Designing a minibinder against a bacterial Xaa-Pro aminopeptidase

Our target is a bacterial Xaa-Pro aminopeptidase, with this sequence: MLMDVGAEYGNYASDMTRCIPVSGRFTGRQRAVYNAVLSVMQDAMKLLRPGVSLHDYHKEVGDLMTAQLLDLKLIDRHDVEKQNPAWPAYKKYFMHGTSHFIGLDVHDVGHWHEPIAPGHVFTVEPGMYIREENLGIRLENDIVITEDGFHDLMAHIPLEADAIESAMNV

Our starting minibinder has this one: VKVEVEVEQISPNFLRMRIKDEDGDVVIVRIRSPGPLTRESFKRVRNFIFLIFGINPDDVEERFINFHLQ

Backbone model:
Amino acid sequence: MLMDVGAEYGNYASDMTRCIPVSGRFTGRQRAVYNAVLSVMQDAMKLLRPGVSLHDYHKEVGDLMTAQLLDLKLIDRHDVEKQNPAWPAYKKYFMHGTSHFIGLDVHDVGHWHEPIAPGHVFTVEPGMYIREENLGIRLENDIVITEDGFHDLMAHIPLEADAIESAMNV
Amino acid sequence: VKVEVEVEQISPNFLRMRIKDEDGDVVIVRIRSPGPLTRESFKRVRNFIFLIFGINPDDVEERFINFHLQ
Repeated sequence: MLMDVGAEYGNYASDMTRCIPVSGRFTGRQRAVYNAVLSVMQDAMKLLRPGVSLHDYHKEVGDLMTAQLLDLKLIDRHDVEKQNPAWPAYKKYFMHGTSHFIGLDVHDVGHWHEPIAPGHVFTVEPGMYIREENLGIRLENDIVITEDGFHDLMAHIPLEADAIESAMNV
Repeated sequence: VKVEVEVEQISPNFLRMRIKDEDGDVVIVRIRSPGPLTRESFKRVRNFIFLIFGINPDDVEERFINFHLQ
């Protein structure tokens, strides 16, 4: 079983989410799904770049999630080939947006439909929810977009499965 | 540095921690479990939370509200 831990800072909408094992140790299956979600998260943070539209970004993350679900054998190539483009096969297990603009400045909120720009702050929060296994994972960091990349506001917080286990079993 | 930690049990599966440092800065941490929390699982999640916020347990004043763990 996995616990959800969410942290929220004072007057700023700075959000962090971790899924951590109740027993202090991930099972083999929990670890496999956790690492799949983590892989999507890390790749998604690299895709948020100046000039990229959120529509195209979310579409690319959908492709990343599809690859992980294929690896886990939760969907197969037939599912992908015959999918409805408006509701891709990966949405069976991941049905919400990956990122939301949380803004550095209230003035900039009115322009969030514009291409991604330096100084913008976004959540990166992919998840995988497998009802048939009673298993759900969501990981969330906030990032600040820079001119040539991003700054992970939560880089100091344990994210890797082994680091989570170490933190829980001091 | 003295840190005030208030742990409120909202339900058997849901805890809320309010963490306040000496400067008056506040972090709210919400812990949701699929089953009822135990003293052992609470200790593990508390260790994790103290680690990620750099909190030394020796500097903590804890208060518990409606707190009934097995």

Every structure and effect you will hear about is a model's prediction, untested by experiment.

We begin with two replacements in the binder, D25E and P34S. This variant will presumably bind more strongly than the start, and we keep both. Position 25, on the binder's third strand, has no lasting contact either way. In the following loop, P34 rests against the target's M1 and L2, whereas serine hydrogen-bonds to L2's backbone. Unlike proline, serine has a backbone NH to offer, so it may extend the pairing between the binder's strand and the target's.

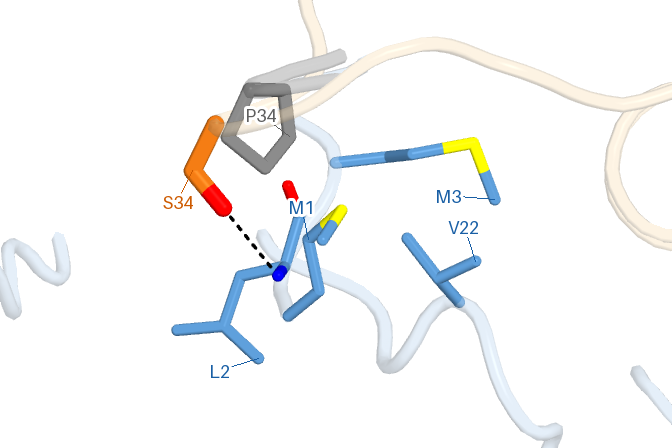
P34S beside target M1, L2, M3 and V22, with the old side chain gray, the new one orange and target residues blue. Only one of the repeated predictions is pictured each time, with dashes for its possible hydrogen bonds; the discussion ignores those that don't recur across predictions.

Next come V29W and I52D. Introduced into the best design so far, they are predicted to impair binding severely. On the third strand, valine only grazes target V5, G6 and A7, while tryptophan presses against them and M16. In the binder's helix, aspartate keeps isoleucine's contact with target P158 but loses I157. A crowded strand or a charge in a greasy patch could each be responsible.

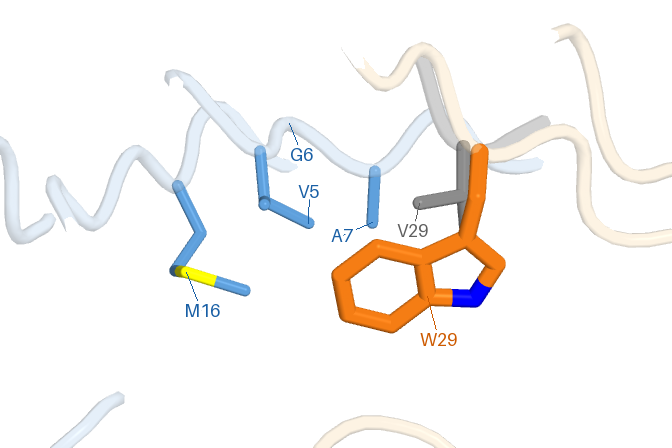
V29W with target V5, G6, A7 and M16.

Now take R30D, G35R and I49L. The model classes this mutant as affinity-reducing. Binder R30 has a backbone hydrogen bond with target G6 and a salt bridge with E8. Aspartate loses both, and its charge probably suits that acidic neighborhood poorly. The new R35 reaches target M1, but L49 lets go of V5, and binder S34 loses its backbone pairing with L2.

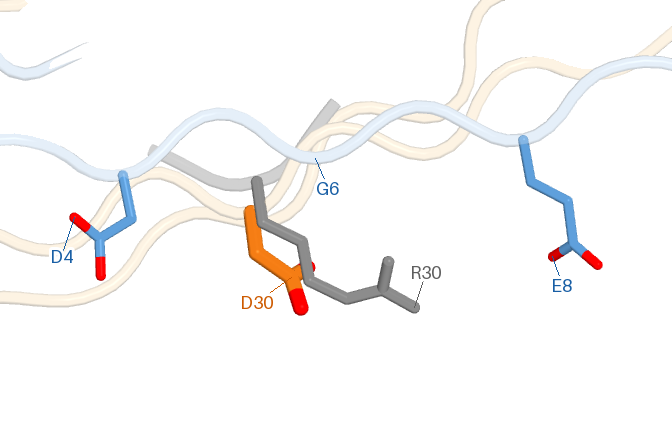
R30D with target D4, G6 and E8.

The R44L and F48L variant will presumably bind on par with the best design so far, so we leave it aside. Both positions are in the helix. L44 trades arginine's hydrogen bond to target S23's backbone for nonpolar contact with S23 and M168. L48 keeps target I20 and I164 and gains P158, but loses A167 and M168. With binder N47 also picking up M168 and V170, gains and losses may cancel.

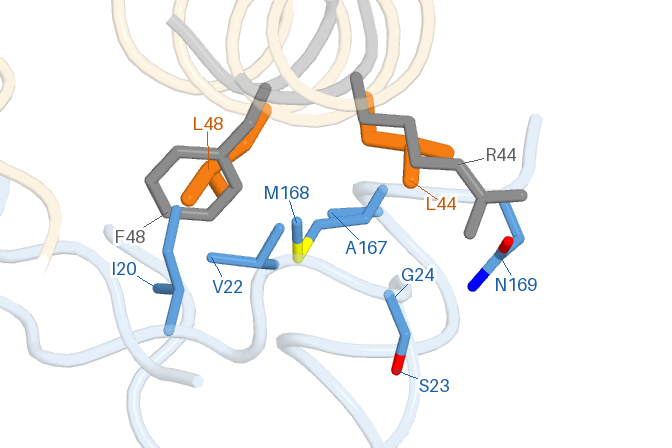
F48L and R44L with target I20, S23, A167 and M168.

When we introduce E25K and I28W, predicted binding is essentially unchanged. Position 25 stays out of contact even with its charge reversed. Tryptophan keeps isoleucine's backbone hydrogen bond with target E8, which makes sense for a bond that uses no side-chain atoms.

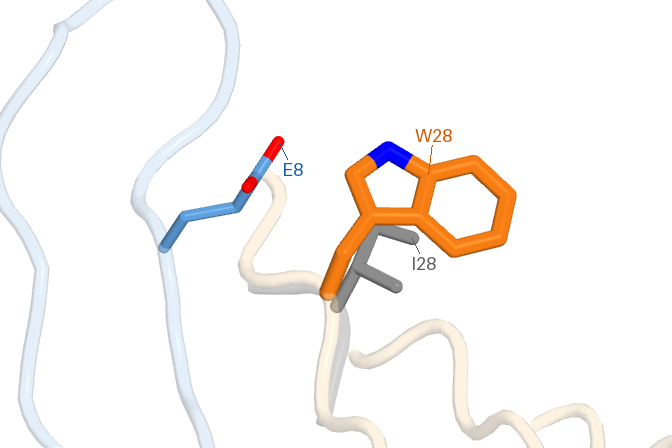
I28W with target E8.

The following trial pairs I52M with Q70P, and the prediction is reduced affinity. Methionine keeps target I157 and swaps P158 for M16, while binder F48 loses M168. Position 70, the binder's last residue, has no stable contact before or after. These contacts don't settle which replacement costs us.

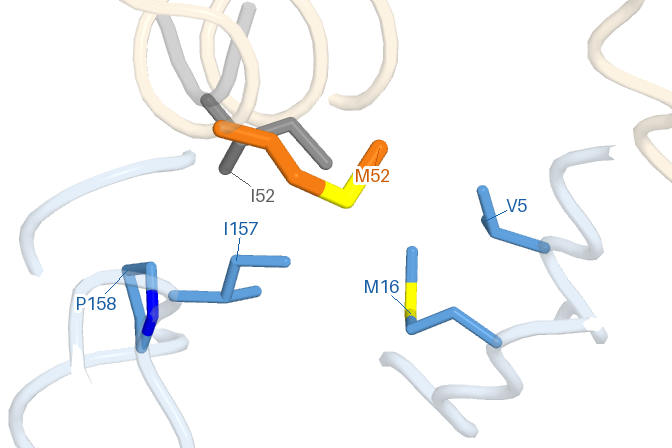
I52M with target M16, I157 and P158.

With E25Q, N47I and F48M, we expect weaker binding than the best design so far. Position 25 remains uninvolved, and I47 merely brushes target A167. M48 holds target I20 and I164 but gives up A167 and M168. Flexible methionine may fill this hydrophobic site less well, although leucine shed the same contacts in a variant that held level.

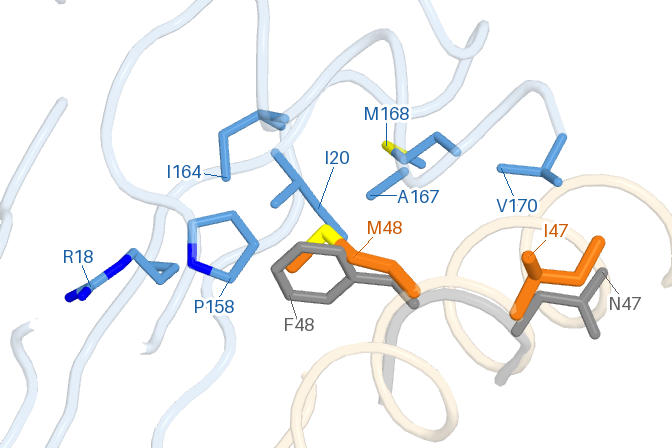
F48M and N47I with target I20, I164, A167 and M168.

Introducing E25S, R30W and N47F is predicted to impair binding. S25 makes no lasting contact, and F47 finds target V170. Tryptophan at 30, like aspartate earlier, loses both the backbone bond to target G6 and the salt bridge to E8. That repeated loss suggests arginine is useful here, though neither trial changes it alone.

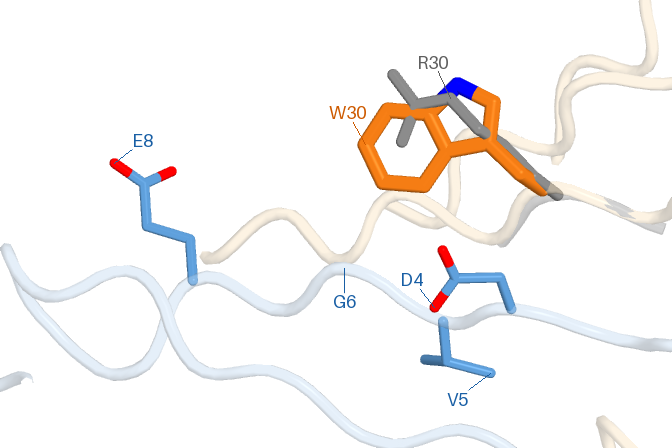
R30W with target D4, G6 and E8.

Then we have V27S, L51A and I52M. This mutant is computed to be affinity-enhancing, and we carry all three forward. On the strand, S27 exchanges valine's contact with target Y9 for a hydrogen bond to G10's backbone. In the helix, A51 largely withdraws from target A167, and M52 again lies against M16 and I157. Meanwhile binder I31 gains target M3, and binder R44 and N47 engage M168. Since I52M also appeared in a weaker variant, the benefit may lie with its companions or the combination.

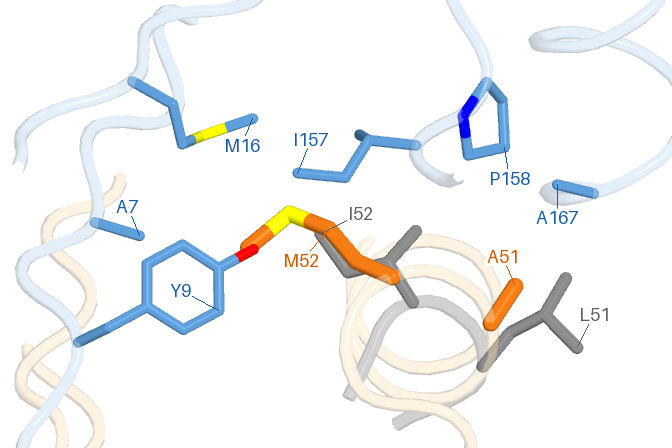
I52M and L51A with target M16, I157, P158 and A167.

The S41V and F53L variant will presumably bind far more weakly than our new best design. V41 makes closer contact with target M3 and V22 than serine does, but binder I31 and L37 both lose M3. At 53, leucine loses phenylalanine's contact with target Y9. Valine may displace its neighbors, and Y9 may need an aromatic partner.

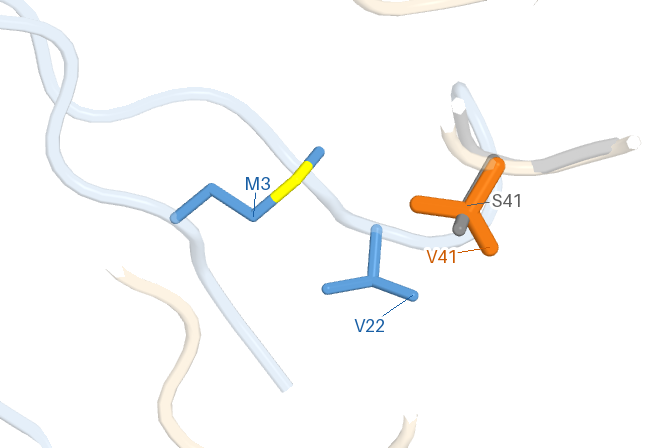
S41V with target M3 and V22.

Putting in R32E and L37I has no real effect on predicted binding. E32 keeps the backbone hydrogen bond with target D4 despite the reversed charge. Binder positions 37 and 31 lose target M3, and binder V26 loses its backbone bond with G10. So these contacts look dispensable, and losing M3 probably doesn't explain the previous trial by itself.

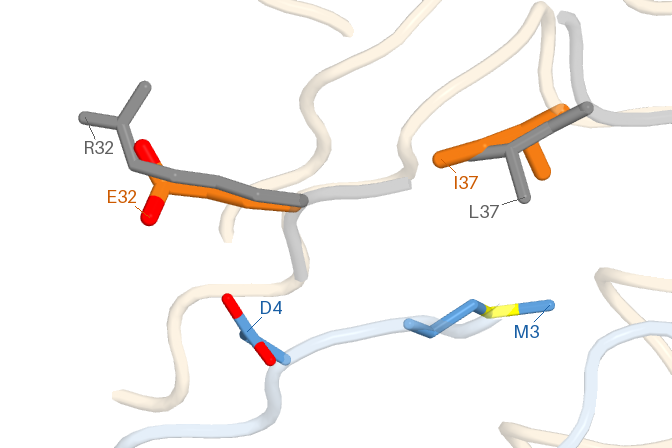
R32E and L37I with target M3 and D4.

Consider S27Q, R44W and F53L. The model classes this one as strongly affinity-reducing. Q27 touches target Y9 but lacks serine's hydrogen bond to G10. W44 spreads over target V22, S23, G24 and M168, giving up the hydrogen bond to S23. L53 again misses Y9, which adds to the suspicion that the phenylalanine matters.

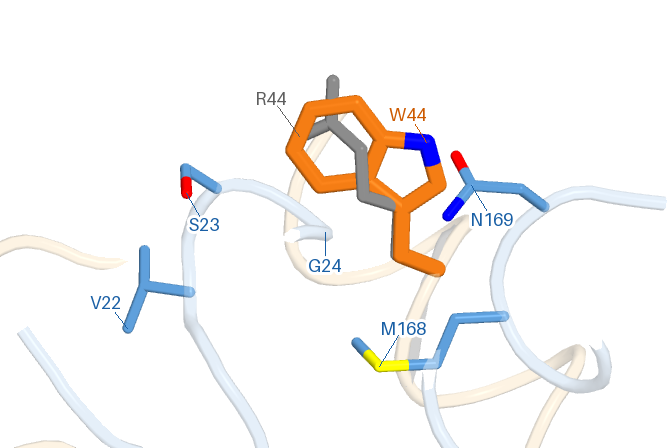
R44W with target V22, S23, G24 and M168.

For S27Q with S33M, we expect much weaker binding than the best design so far. Q27 again loses the bond to target G10, and M33 leaves the target's M1 to M3 stretch, which serine lightly touches. Backbone bonds from binder V26 to target G10 and from binder S34 to target L2 disappear too. Longer side chains may be prying both ends of the strand loose.

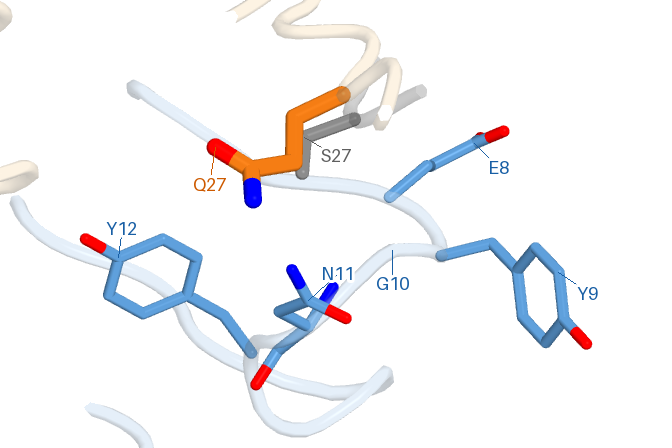
S27Q with target E8, Y9 and G10.

When introduced together, I31L and M52Q are predicted to impair binding sharply. L31 keeps target M3 and adds V5, and binder S33, L37 and S41 gain contacts nearby. Q52 keeps target I157 but loses M16. Recall the aspartate here: both polar residues come with large drops, so this site probably wants a hydrophobic side chain.

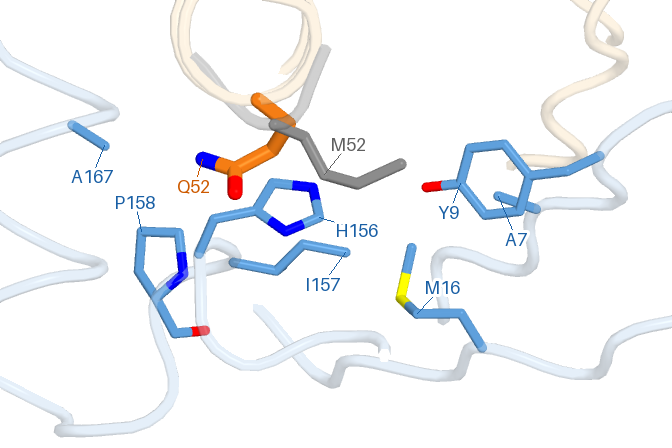
M52Q with target M16, I157 and P158.

Now G35E and R44L. The model classes this mutant as affinity-enhancing, and both replacements go forward. Where glycine hardly reaches target M1, the loop's new glutamate lies against M1 and V22, presumably through its carbon stem. L44 drops the hydrogen bond to target S23 and sits against S23, G24 and M168. R44L gave no net gain alongside F48L, so we can't assign the credit to it alone.

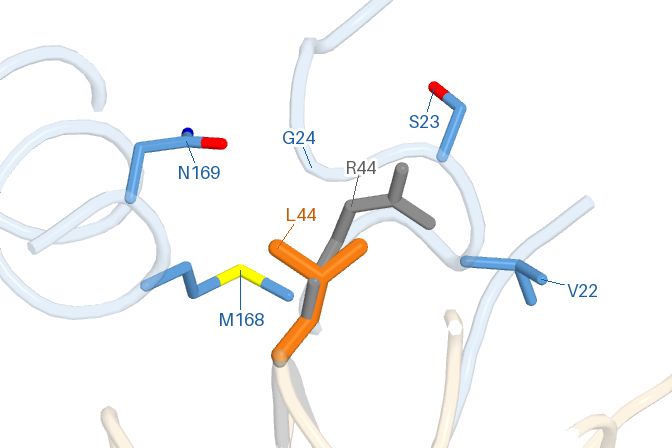
R44L with target S23, G24 and M168.

The V3T and F48L variant will presumably match the best design so far, and we don't keep it. Binder position 3, on the first strand, has no lasting target contact. L48 loses target R18 but retains I20, P158, I164 and M168, so leucine seems to cover enough of this site.

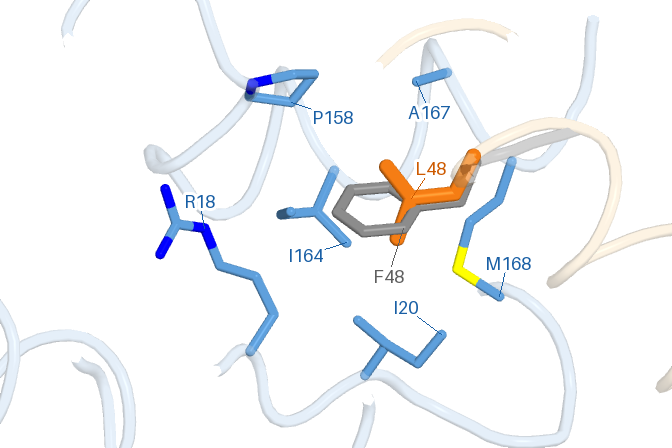
F48L with target R18, I20, P158, I164 and M168.

Introducing K43R and V60A leaves predicted binding about where it is. In the helix, R43 just grazes target V170, where lysine has no stable contact. Position 60, on the fourth strand, stays out of the interface.

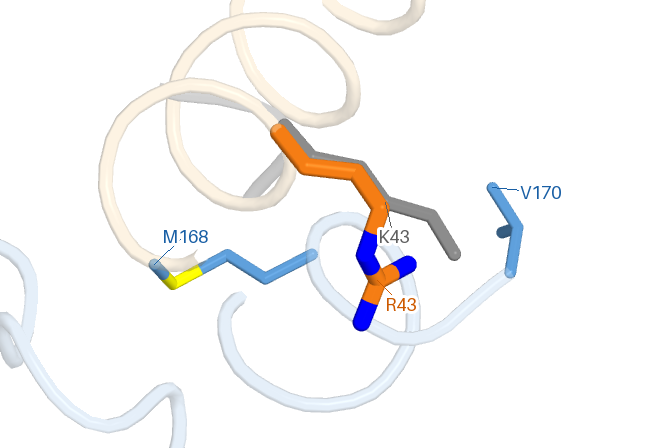
K43R with target M168 and V170.

The trio V45A, F48L and Q70P is computed to be affinity-neutral. A45 keeps target M3 but loses I20, L48 loses R18 and M168, and P70 makes no lasting contact. Binder S34 loses its hydrogen bonds to target L2, but neighboring S33 forms one and binder S41 gains M3, which may compensate.

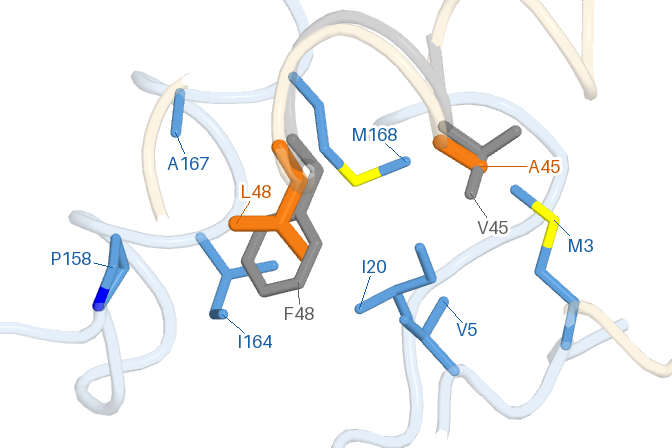
F48L and V45A with target M3, I20, P158 and I164.

With I31Y, L44F and N47I, we expect far weaker binding than the best design so far. Beforehand, I31 meets target M3, L44 covers S23, G24 and M168, and N47 hydrogen-bonds to M168's backbone. Afterwards, the model cannot place the binder reliably, so we have no new contacts to read. The added aromatic bulk may simply not fit.

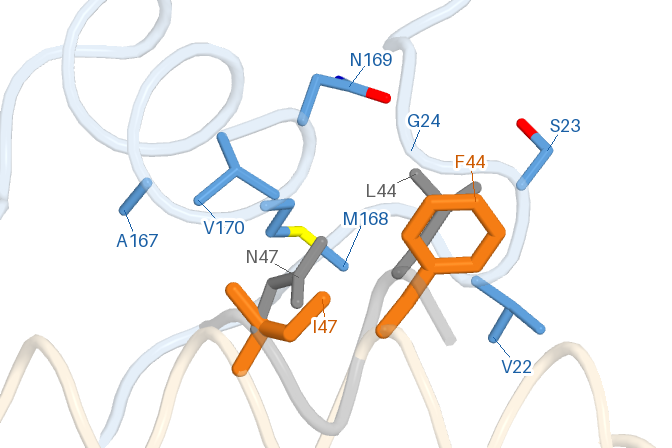
L44F and N47I with target S23, G24, M168 and V170.

The overall best design therefore carries D25E, V27S, P34S, G35E, R44L, L51A and I52M. It is predicted to bind far better than the start, with a confidently modelled interface, and here is its sequence: VKVEVEVEQISPNFLRMRIKDEDGEVSIVRIRSSEPLTRESFKLVRNFIFAMFGINPDDVEERFINFHLQ

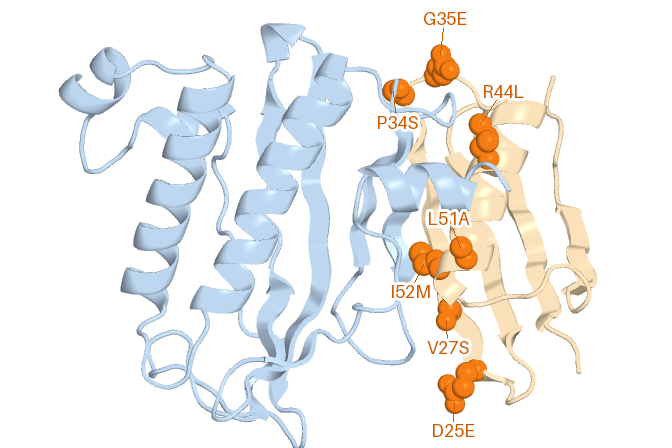
The final complex, with the target pale blue, the binder pale orange and side chains that differ from the start as orange spheres.

So what does this target want? The predictions favor a binder strand whose backbone at 28, 30, 32 and 34 pairs with target E8, G6, D4 and L2. Side chains at 28 and 32 can vary, but arginine is favored at 30, opposite E8. Small serines suit 27, 33 and 34, with isoleucine at 31 against target M3 and glutamate at 35 against M1 and V22.

They also favor a hydrophobic helix face: leucine at 44 by target M168, valine or alanine at 45 by M3, phenylalanine or leucine at 48 over I20 and I164, methionine or isoleucine at 52 against I157, and phenylalanine at 53 against Y9. Asparagine at 47 adds a hydrogen bond to M168's backbone. Remembering that these replacements always came in company, the predictions argue against polar residues at 52, losing R30 or F53, longer side chains at 27 and 33, and large aromatics at 29, 31 and 44.